The target is a DUF3168 domain-containing protein.

Target sequence: MADGPATLLQAALIAALRADPEVAALATGGVYDEPQEHVAFPYVHLGRLDGAALRIGCHTDDDIAFSFECQSQTAAGREQVVALAHAVRVALDGVEVALPGLTLDWCDYLTTVVSRSRDGEIYTAVVAFEASLGVAA

Starting minibinder sequence: HHHHHHRSERSFLRKIKALLQLLRDNPGLADEIAEAVKEIAKEDGDFFEEFAEEFEEKVEELRDDPEALIEFMEDFIEEYRRRQ

Co-folded model of the target and the binder:
Amino acid sequence: MADGPATLLQAALIAALRADPEVAALATGGVYDEPQEHVAFPYVHLGRLDGAALRIGCHTDDDIAFSFECQSQTAAGREQVVALAHAVRVALDGVEVALPGLTLDWCDYLTTVVSRSRDGEIYTAVVAFEASLGVAA
Amino acid sequence: HHHHHHRSERSFLRKIKALLQLLRDNPGLADEIAEAVKEIAKEDGDFFEEFAEEFEEKVEELRDDPEALIEFMEDFIEEYRRRQ
């Protein structure tokens, strides 16, 4: 697989979440870019990942926006997804990651939105971030 | 320290832009987004709290018109940027 900036960044962010002790303890189903059908709750997956730098391969005025989505069963209570979302926030806010040929210059937590699925069975917490990529010197 | 004078305002706009994108992608989350706006506004002065209250009212008014809600947030962001 050719590894462009987006692929490298998402792999590094997922690895950072998997390595974080609090995320690992809370997300017993794991952390994914795209979860498979058999993933146990609770789990985390990549949401949005977008930005001008990712599309054109160079740093621009537009920053990179990305999110991770925490999924839990409503039967486990709202606090489960809230605690997992907080762990994701702490793990990635200000995170430093190794990227071949690139640097993650900064990464800022922005906000969290918690919702229930229409069938009422799942809580989702979207944890949103903004970041900037630079070219490694 | 000396260059912190617009940090909370830039932080607010960055967060509101993230919420706008979430609203565009998920129009059915308008109520949840209004709650997030209220939480963010607590970090800032009365101006942002007034926006948060107005947005909540707009959700009640325009619940069945997500395009209008999106436009409202877009207009707020554009106006605020012009003031900076």
């Amino acid at each position: 697989m050719a590894d462009g900036p987006a692929t490298l960044l998402q792999a590094a962010l997922i690895a950072a979440l998997r390595a974080d002790p609090e995320v690992a303890a809370l997300a017993t189903g794991g952390v994914y870019d795209e979860p498979q059908e058999h993933v146990a709750f609770p789990y985390v997956h990549l949401g949005r990942l977008d930005g001008a730098a990712l599309r054109i391969g160079c740093h621009t005025d537009d920053d990179i926006a990305f999110s991770f989505e925490c999924q839990s069963q409503t039967a486990a209570g709202r606090e489960q997804v809230v605690a997992l979302a907080h762990a994701v926030r702490v793990a990635l806010d200000g995170v430093e990651v190794a990227l071949p040929g690139l640097t993650l210059d900064w990464c800022d937590y922005l906000t969290t939105v918690v919702s229930r699925s229409r069938d009422g069975e799942i809580y989702t917490a979207v944890v949103a971030f903004e970041a900037s990529l630079g070219v490694a010197a | 320290h000396h260059h912190h004078h617009h940090r909370s305002e830039r932080s607010f706009l960055r967060k509101i832009k993230a919420l706008l994108q979430l609203l565009r992608d998920n129009p059915g989350l308008a109520d949840e987004i209004a709650e997030a706006v209220k939480e963010i506004a607590k970090e800032d002065g009365d101006f942002f709290e007034e926006f948060a209250e107005e947005f909540e009212e707009k959700v009640e008014e325009l619940r069945d018109d997500p395009e209008a809600l999106i436009e409202f947030m877009e207009d707020f962001i554009e106006e605020y940027r012009r003031r900076q």

Every structure and every effect on binding described here is a computed prediction, not a measurement.

## Positions 14, 15 and 29

What happens when the binder takes R to H at position 14, K to N at 15 and L to M at 29? The calculation strongly disfavors this mutant and cannot place it reliably on the target. In the starting design, R14 on helix 1 forms salt bridges with target D108 and E130, and both R14 and K15 rest on target L110. L29, in the following loop, only grazes target S115. Losing long, positive side chains beside an acidic patch is a plausible cause.

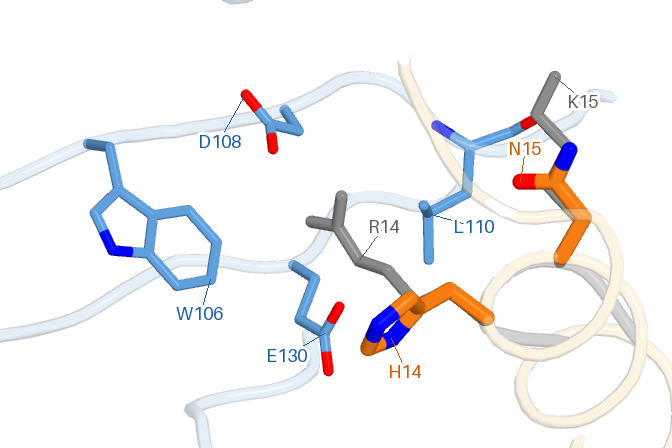
R to H at 14 and K to N at 15, laid onto the starting pose, with old side chains gray, new ones orange and target W106, D108, L110 and E130 blue. In every panel, a dashed line is a polar contact in that particular model; the description keeps to bonds found in a majority of the models.

## Positions 14 and 19

What about R to H at position 14 with L to T at 19? The modelled interaction gets weaker. H14 hydrogen-bonds to target E130 but loses arginine's salt bridges, and the smaller T19 hardly reaches target T111, where leucine sits snugly. The binder shifts, and new contacts with target L110 and V113 apparently fail to compensate.

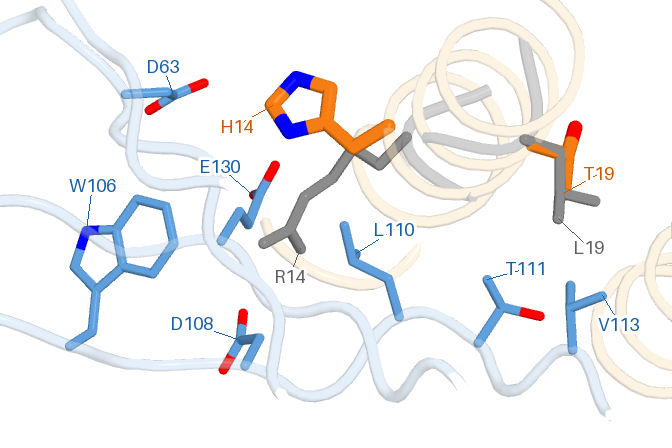
R to H at 14 and L to T at 19, with target D108, L110, T111 and E130.

## Positions 6, 11 and 40

How does the binder fare with H to R at position 6, S to R at 11 and I to L at 40? It is a much poorer predicted binder, with no dependable pose. H6 and S11, early in helix 1, have no lasting target contact, and I40 on helix 2 only brushes target T111. The contacts do not explain this result.

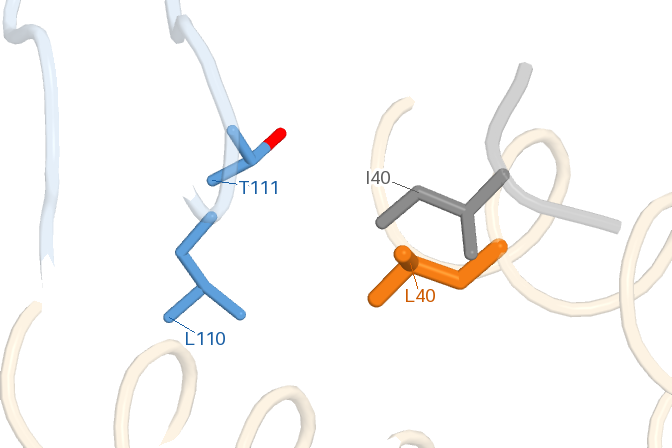
I to L at 40, with target L110 and T111.

## Positions 18, 19 and 32

What follows from A to V at position 18, L to I at 19 and E to N at 32? These mutations are predicted to impair binding severely, leaving the pose uncertain. Beforehand, A18 lies close to target L110 and A128, L19 meets target T111, and E32 on helix 2 meets target S115. Valine and isoleucine branch near the backbone, so they may crowd the interface or strain helix 1.

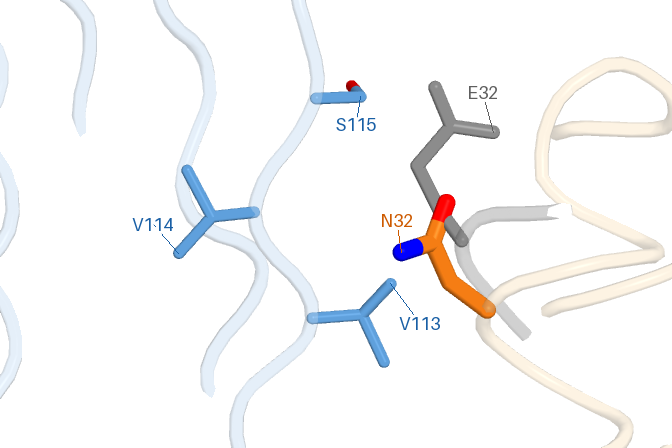
E to N at 32, with target V113, V114 and S115.

## Positions 25 and 32

What is the effect of D to Q at position 25 and E to Q at 32? The modelled interaction gets much weaker. Q25, at the end of helix 1, still touches target R48, but a neutral amide cannot reproduce aspartate's salt bridge. Q32 only skims target V113 to S115. Either loss could contribute.

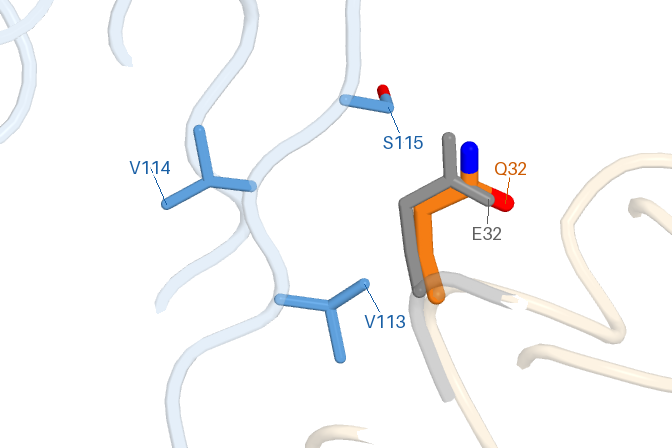
E to Q at 32, with target V113, V114 and S115.

## Positions 26, 29 and 32

How do N to H at position 26, L to M at 29 and E to D at 32 fare? The calculation favors this mutant, which becomes the running best. In the loop, H26 hydrogen-bonds to target E69, where asparagine has no regular partner. Flexible M29 spreads across target S115, T124 and V126, well beyond leucine's light touch. The shorter D32 adds a hydrogen bond to target S115. All gain contacts, so none can claim the credit alone.

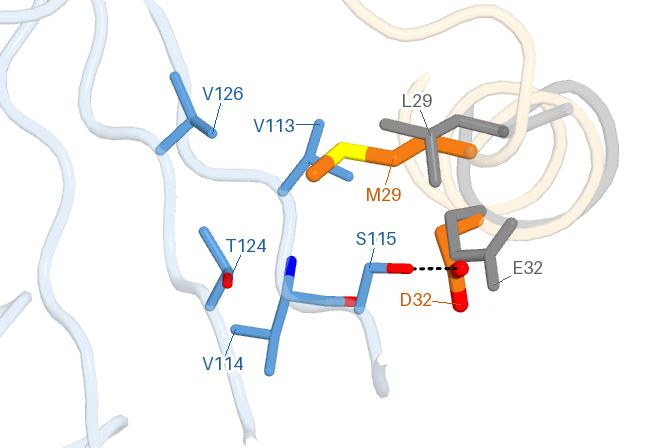
E to D at 32 and L to M at 29, with target S115, T124 and V126.

## Positions 22, 25 and 32

What comes of L to I at position 22, D to E at 25 and D to Y at 32? Predicted binding is essentially unchanged, and the running best stays. I22 covers target V113 and V126 as leucine does. E25 loses the salt bridge with target R48 and approaches the like-charged target E69. Y32 lies along target V114 and S115, trading the hydrogen bond to S115 for one to the backbone of target R116. Gains and losses may cancel.

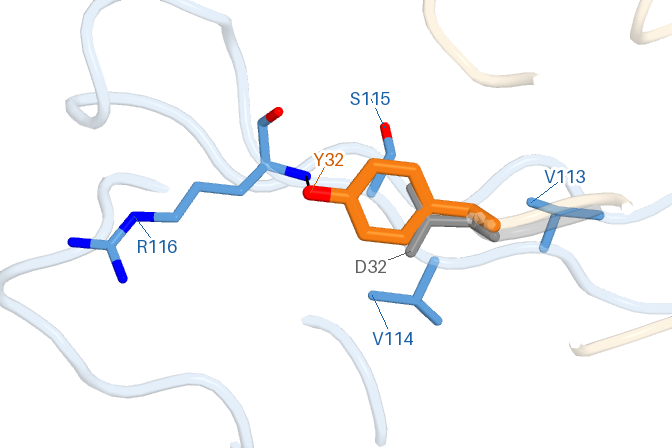
D to Y at 32, with target V114, S115 and R116.

## Positions 29 and 33

What do M to Q at position 29 and I to S at 33 do? The mutant is strongly disfavored by the calculation. Q29 hydrogen-bonds to target S115, while binder D32 loses that bond, and methionine's contacts with target T124 and V126 disappear. S33, on helix 2, gives up isoleucine's light contact with target V113. Polar side chains seem poorly suited to this valine-rich surface.

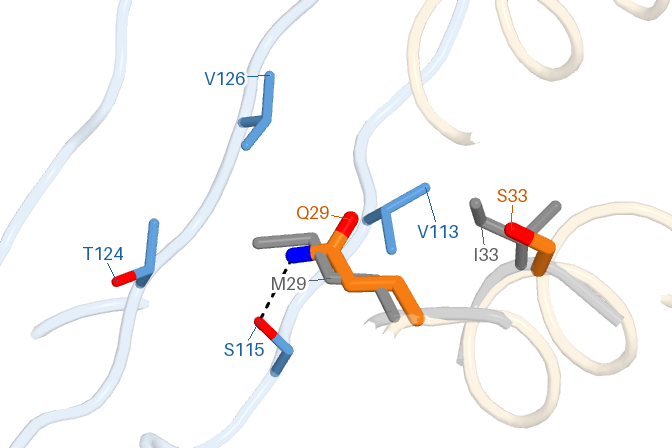
M to Q at 29 and I to S at 33, with target V113, S115, T124 and V126.

## Positions 14, 21 and 32

What if the binder takes R to W at position 14, Q to M at 21 and D to E at 32? Predicted binding is greatly impaired. The binder shifts, and W14 settles around target D63 to A65, hydrogen-bonding to the backbone in place of arginine's salt bridges. M21 stays against target R48, but E32 moves from target S115 to V113. Binder L19 and L22 lose target T111 and V113 respectively, so tryptophan's new contacts may come at the expense of the central fit.

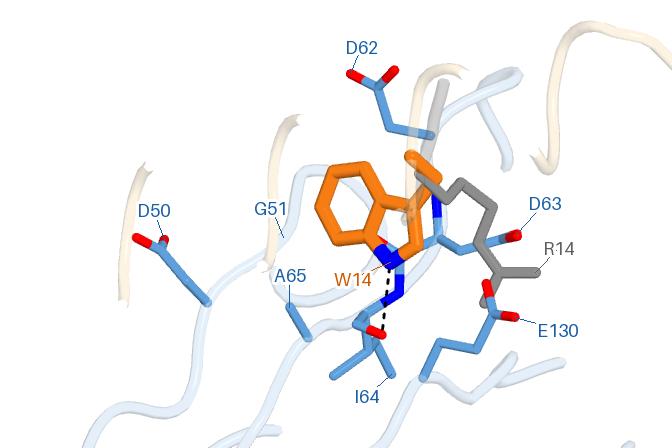
R to W at 14, with the old binder laid onto the new pose, near target D63, I64, A65 and E130.

## Positions 21, 32 and 36

How do Q to R at position 21, D to K at 32 and A to F at 36 play out? The result is a far poorer predicted binder, which cannot be positioned with confidence. R21 puts positive charge where glutamine meets target R48, and K32 replaces the acceptor for the hydrogen bond with target S115. F36 adds a large ring on helix 2, where alanine just reaches target V113. Repulsion and crowding are both possible.

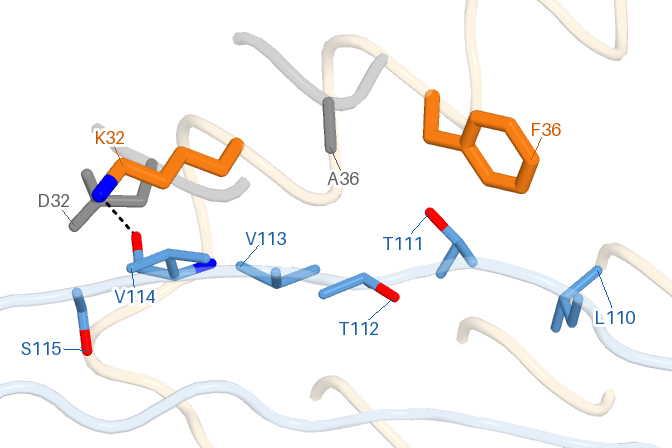
D to K at 32 and A to F at 36, with target L110 through S115.

## Positions 19, 21 and 32

What about L to M at position 19, Q to G at 21 and D to P at 32? The calculation disfavors them. M19 reaches target L110 as well as T111, and G21 meets target R48 through a backbone hydrogen bond. P32 touches target V113 instead of bonding to S115. The pose shifts, drawing binder R14 away from target D108 and L110. Glycine and proline may also unsettle their helices.

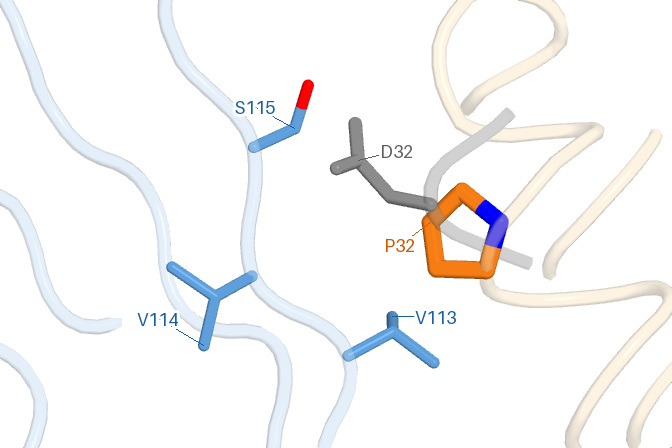
D to P at 32, with target V113, V114 and S115.

## Positions 14 and 25

What results from R to Q at position 14 and D to M at 25? The modelled interaction gets weaker. Q14 retains only a contact with target E130, while M25 leaves target R48 and grazes E69. The binder shifts, plausibly because neither end of the contact stretch on helix 1 is held by paired charges any longer.

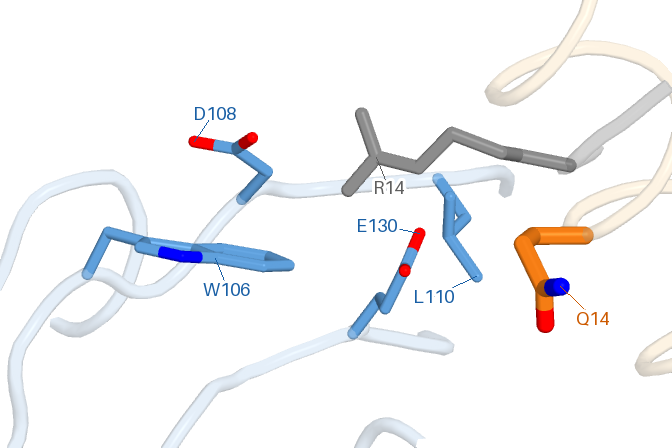
R to Q at 14, with target D108, L110 and E130.

## Positions 15, 19 and 32

How does the binder respond to K to S at position 15, L to M at 19 and D to N at 32? Predicted binding suffers badly. S15 exchanges lysine's contact with target L110 for a hydrogen bond to E130, M19 extends to target L110, and N32 leaves target S115 for V113. In the shifted pose, binder R14 pairs with target D63 instead of D108. The new polar contacts apparently cannot replace the original arrangement.

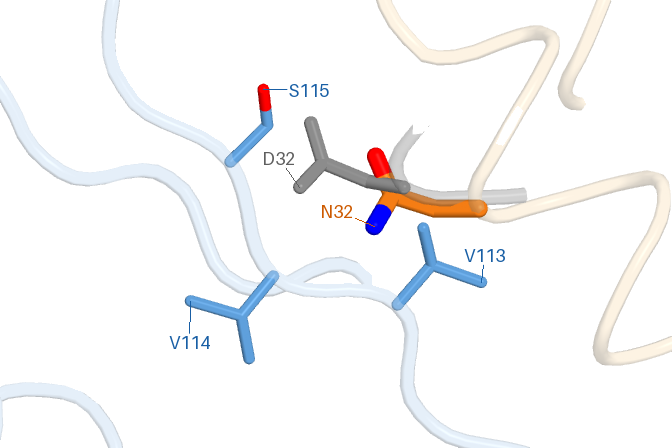
D to N at 32, with target V113, V114 and S115.

## Positions 21 and 29

What happens with Q to Y at position 21 and M to A at 29? The modelled interaction gets far weaker. Y21 still lies against target R48, but A29 is too short to cover target S115, T124 and V126, and only brushes V113. The binder moves, and its R14 loses target D108 and L110. This suggests that methionine helps hold the whole pose.

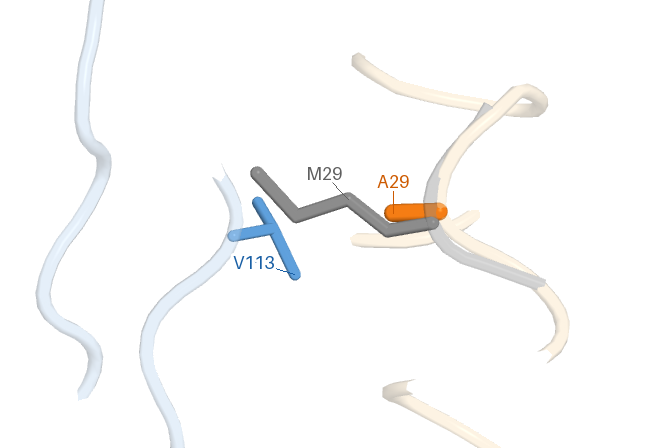
M to A at 29, with the old binder laid onto the new pose, beside target V113.

## Positions 22 and 36

What do L to Y at position 22 and A to N at 36 bring? They are predicted to impair binding sharply. Y22 keeps leucine's partners, target V113 and V126, and N36 adds hydrogen bonds to target T111 and the T112 backbone. Yet the pose shifts and binder M29 loses target T124 and V126, perhaps displaced by the bulkier tyrosine.

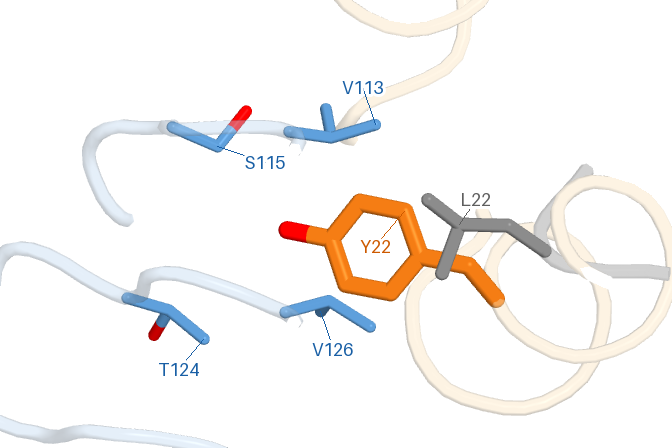
L to Y at 22, with target V113, S115, T124 and V126.

## Positions 21 and 26

How do Q to W at position 21 and H to K at 26 compare? The calculation shows no real preference, so the running best is kept. W21 extends from target R48 across A65 to S67 and hydrogen-bonds to target D50. K26 forms a salt bridge with target E69, replacing histidine's hydrogen bond, and touches target V126. Meanwhile binder D25 loses its salt bridge and nears target E69, and binder M29 loses target T124, which may offset the gains.

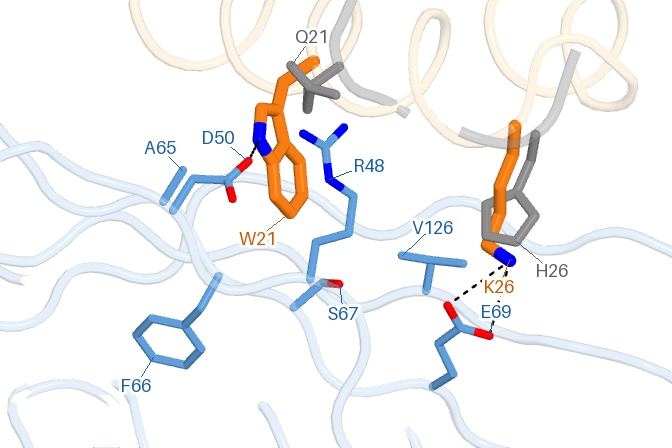
Q to W at 21 and H to K at 26, with target R48, D50, A65, S67 and E69.

## Positions 21 and 36

What is the outcome of Q to N at position 21 and A to V at 36? The mutant is a better predicted binder and becomes the running best. N21 keeps the contact with target R48, and V36 sits firmly on target V113, which alanine hardly reaches. Binder A18 also settles against target L110. A modest nonpolar addition plausibly fills a gap, though its effect is not separated from the asparagine's.

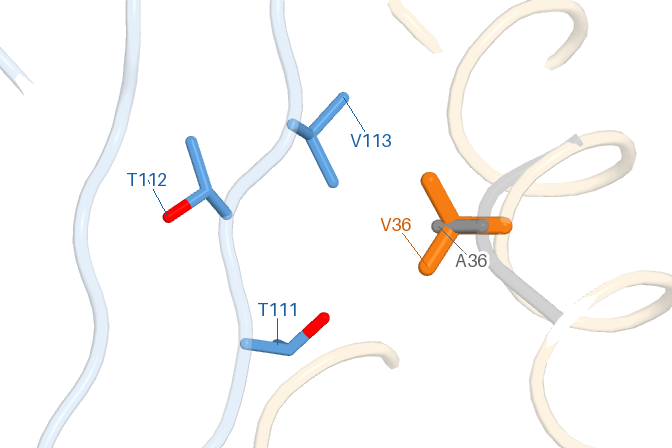
A to V at 36, with target T111, T112 and V113.

## Positions 28 and 40

What about G to D at position 28 and I to L at 40? Predicted binding holds about level, and neither mutation is kept. Loop position 28 has no lasting target contact with either residue, and L40 loses only a faint touch on target T111. Leucine's tolerance here hints that the arginines at 6 and 11 lie behind that earlier mutant's result.

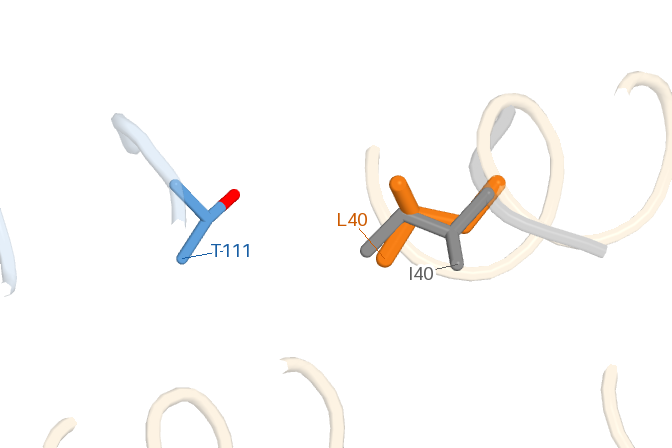
I to L at 40, with target T111.

## Positions 24, 44 and 82

What follows from R to E at position 24, D to N at 44 and R to K at 82? The calculation disfavors this mutant. On helix 1, E24 forms a salt bridge with target R48, which arginine only grazes. Positions 44 and 82, on helices 2 and 4, stay clear of the target before and after. The contacts leave the loss unexplained.

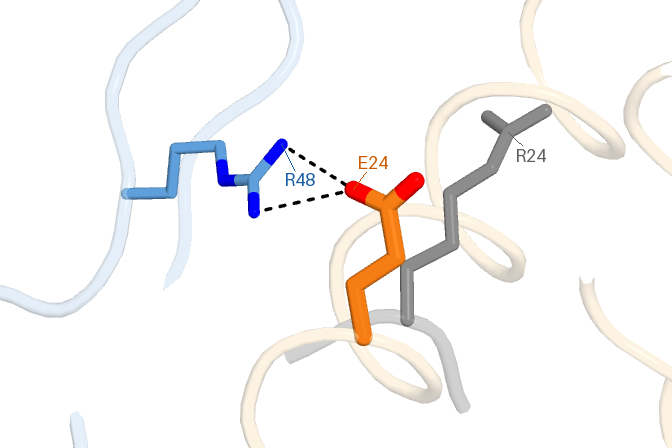
R to E at 24, with target R48.

## What the target wants

The best design overall carries N21, H26, M29, D32 and V36. It is a better predicted binder than the start, with a confidently modelled interface.

Final sequence: HHHHHHRSERSFLRKIKALLNLLRDHPGMADDIAEVVKEIAKEDGDFFEEFAEEFEEKVEELRDDPEALIEFMEDFIEEYRRRQ

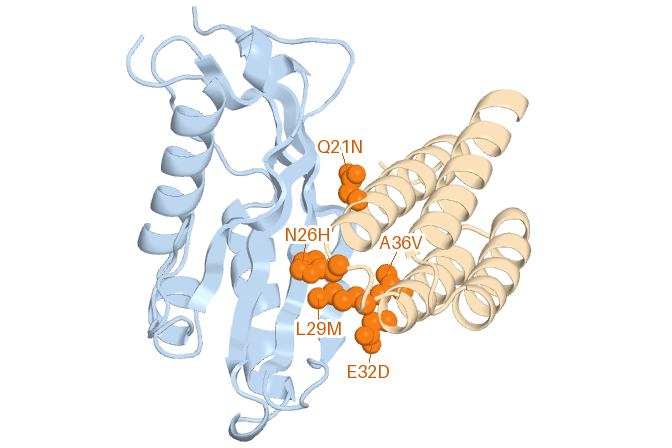
The final complex, with the target pale blue, the binder pale orange and side chains that differ from the start as orange spheres.

The predictions favor a binder that covers the target's exposed strands with medium-sized nonpolar side chains. Binder A18 and L19 meet target L110 and T111, while L22, I33 and V36 gather on target V113. Binder M29 spans target S115, T124 and V126, and L22 also reaches V126. Position 22 appears to accept isoleucine too.

Around this center, the predictions favor matched polar partners. Binder R14 pairs with target D108 and E130, with K15 alongside on L110, and every mutant replacing either is disfavored. Binder position 26 suits a hydrogen-bond donor for target E69, and 32 suits aspartate for target S115, although tyrosine appears tolerated. Binder N21 and D25 face target R48. Position 21 has room for larger residues, and an acid at 25 seems preferred even when its salt bridge lapses.

The predictions argue against small or polar residues at 29, aromatic bulk at 22 or 36, and added positive charge at 21 or 32, though each was tested only alongside other mutations. Above all, they favor additions that preserve the existing fit, since every mutant that shifts the pose is a poorer predicted binder, whatever contacts it gains.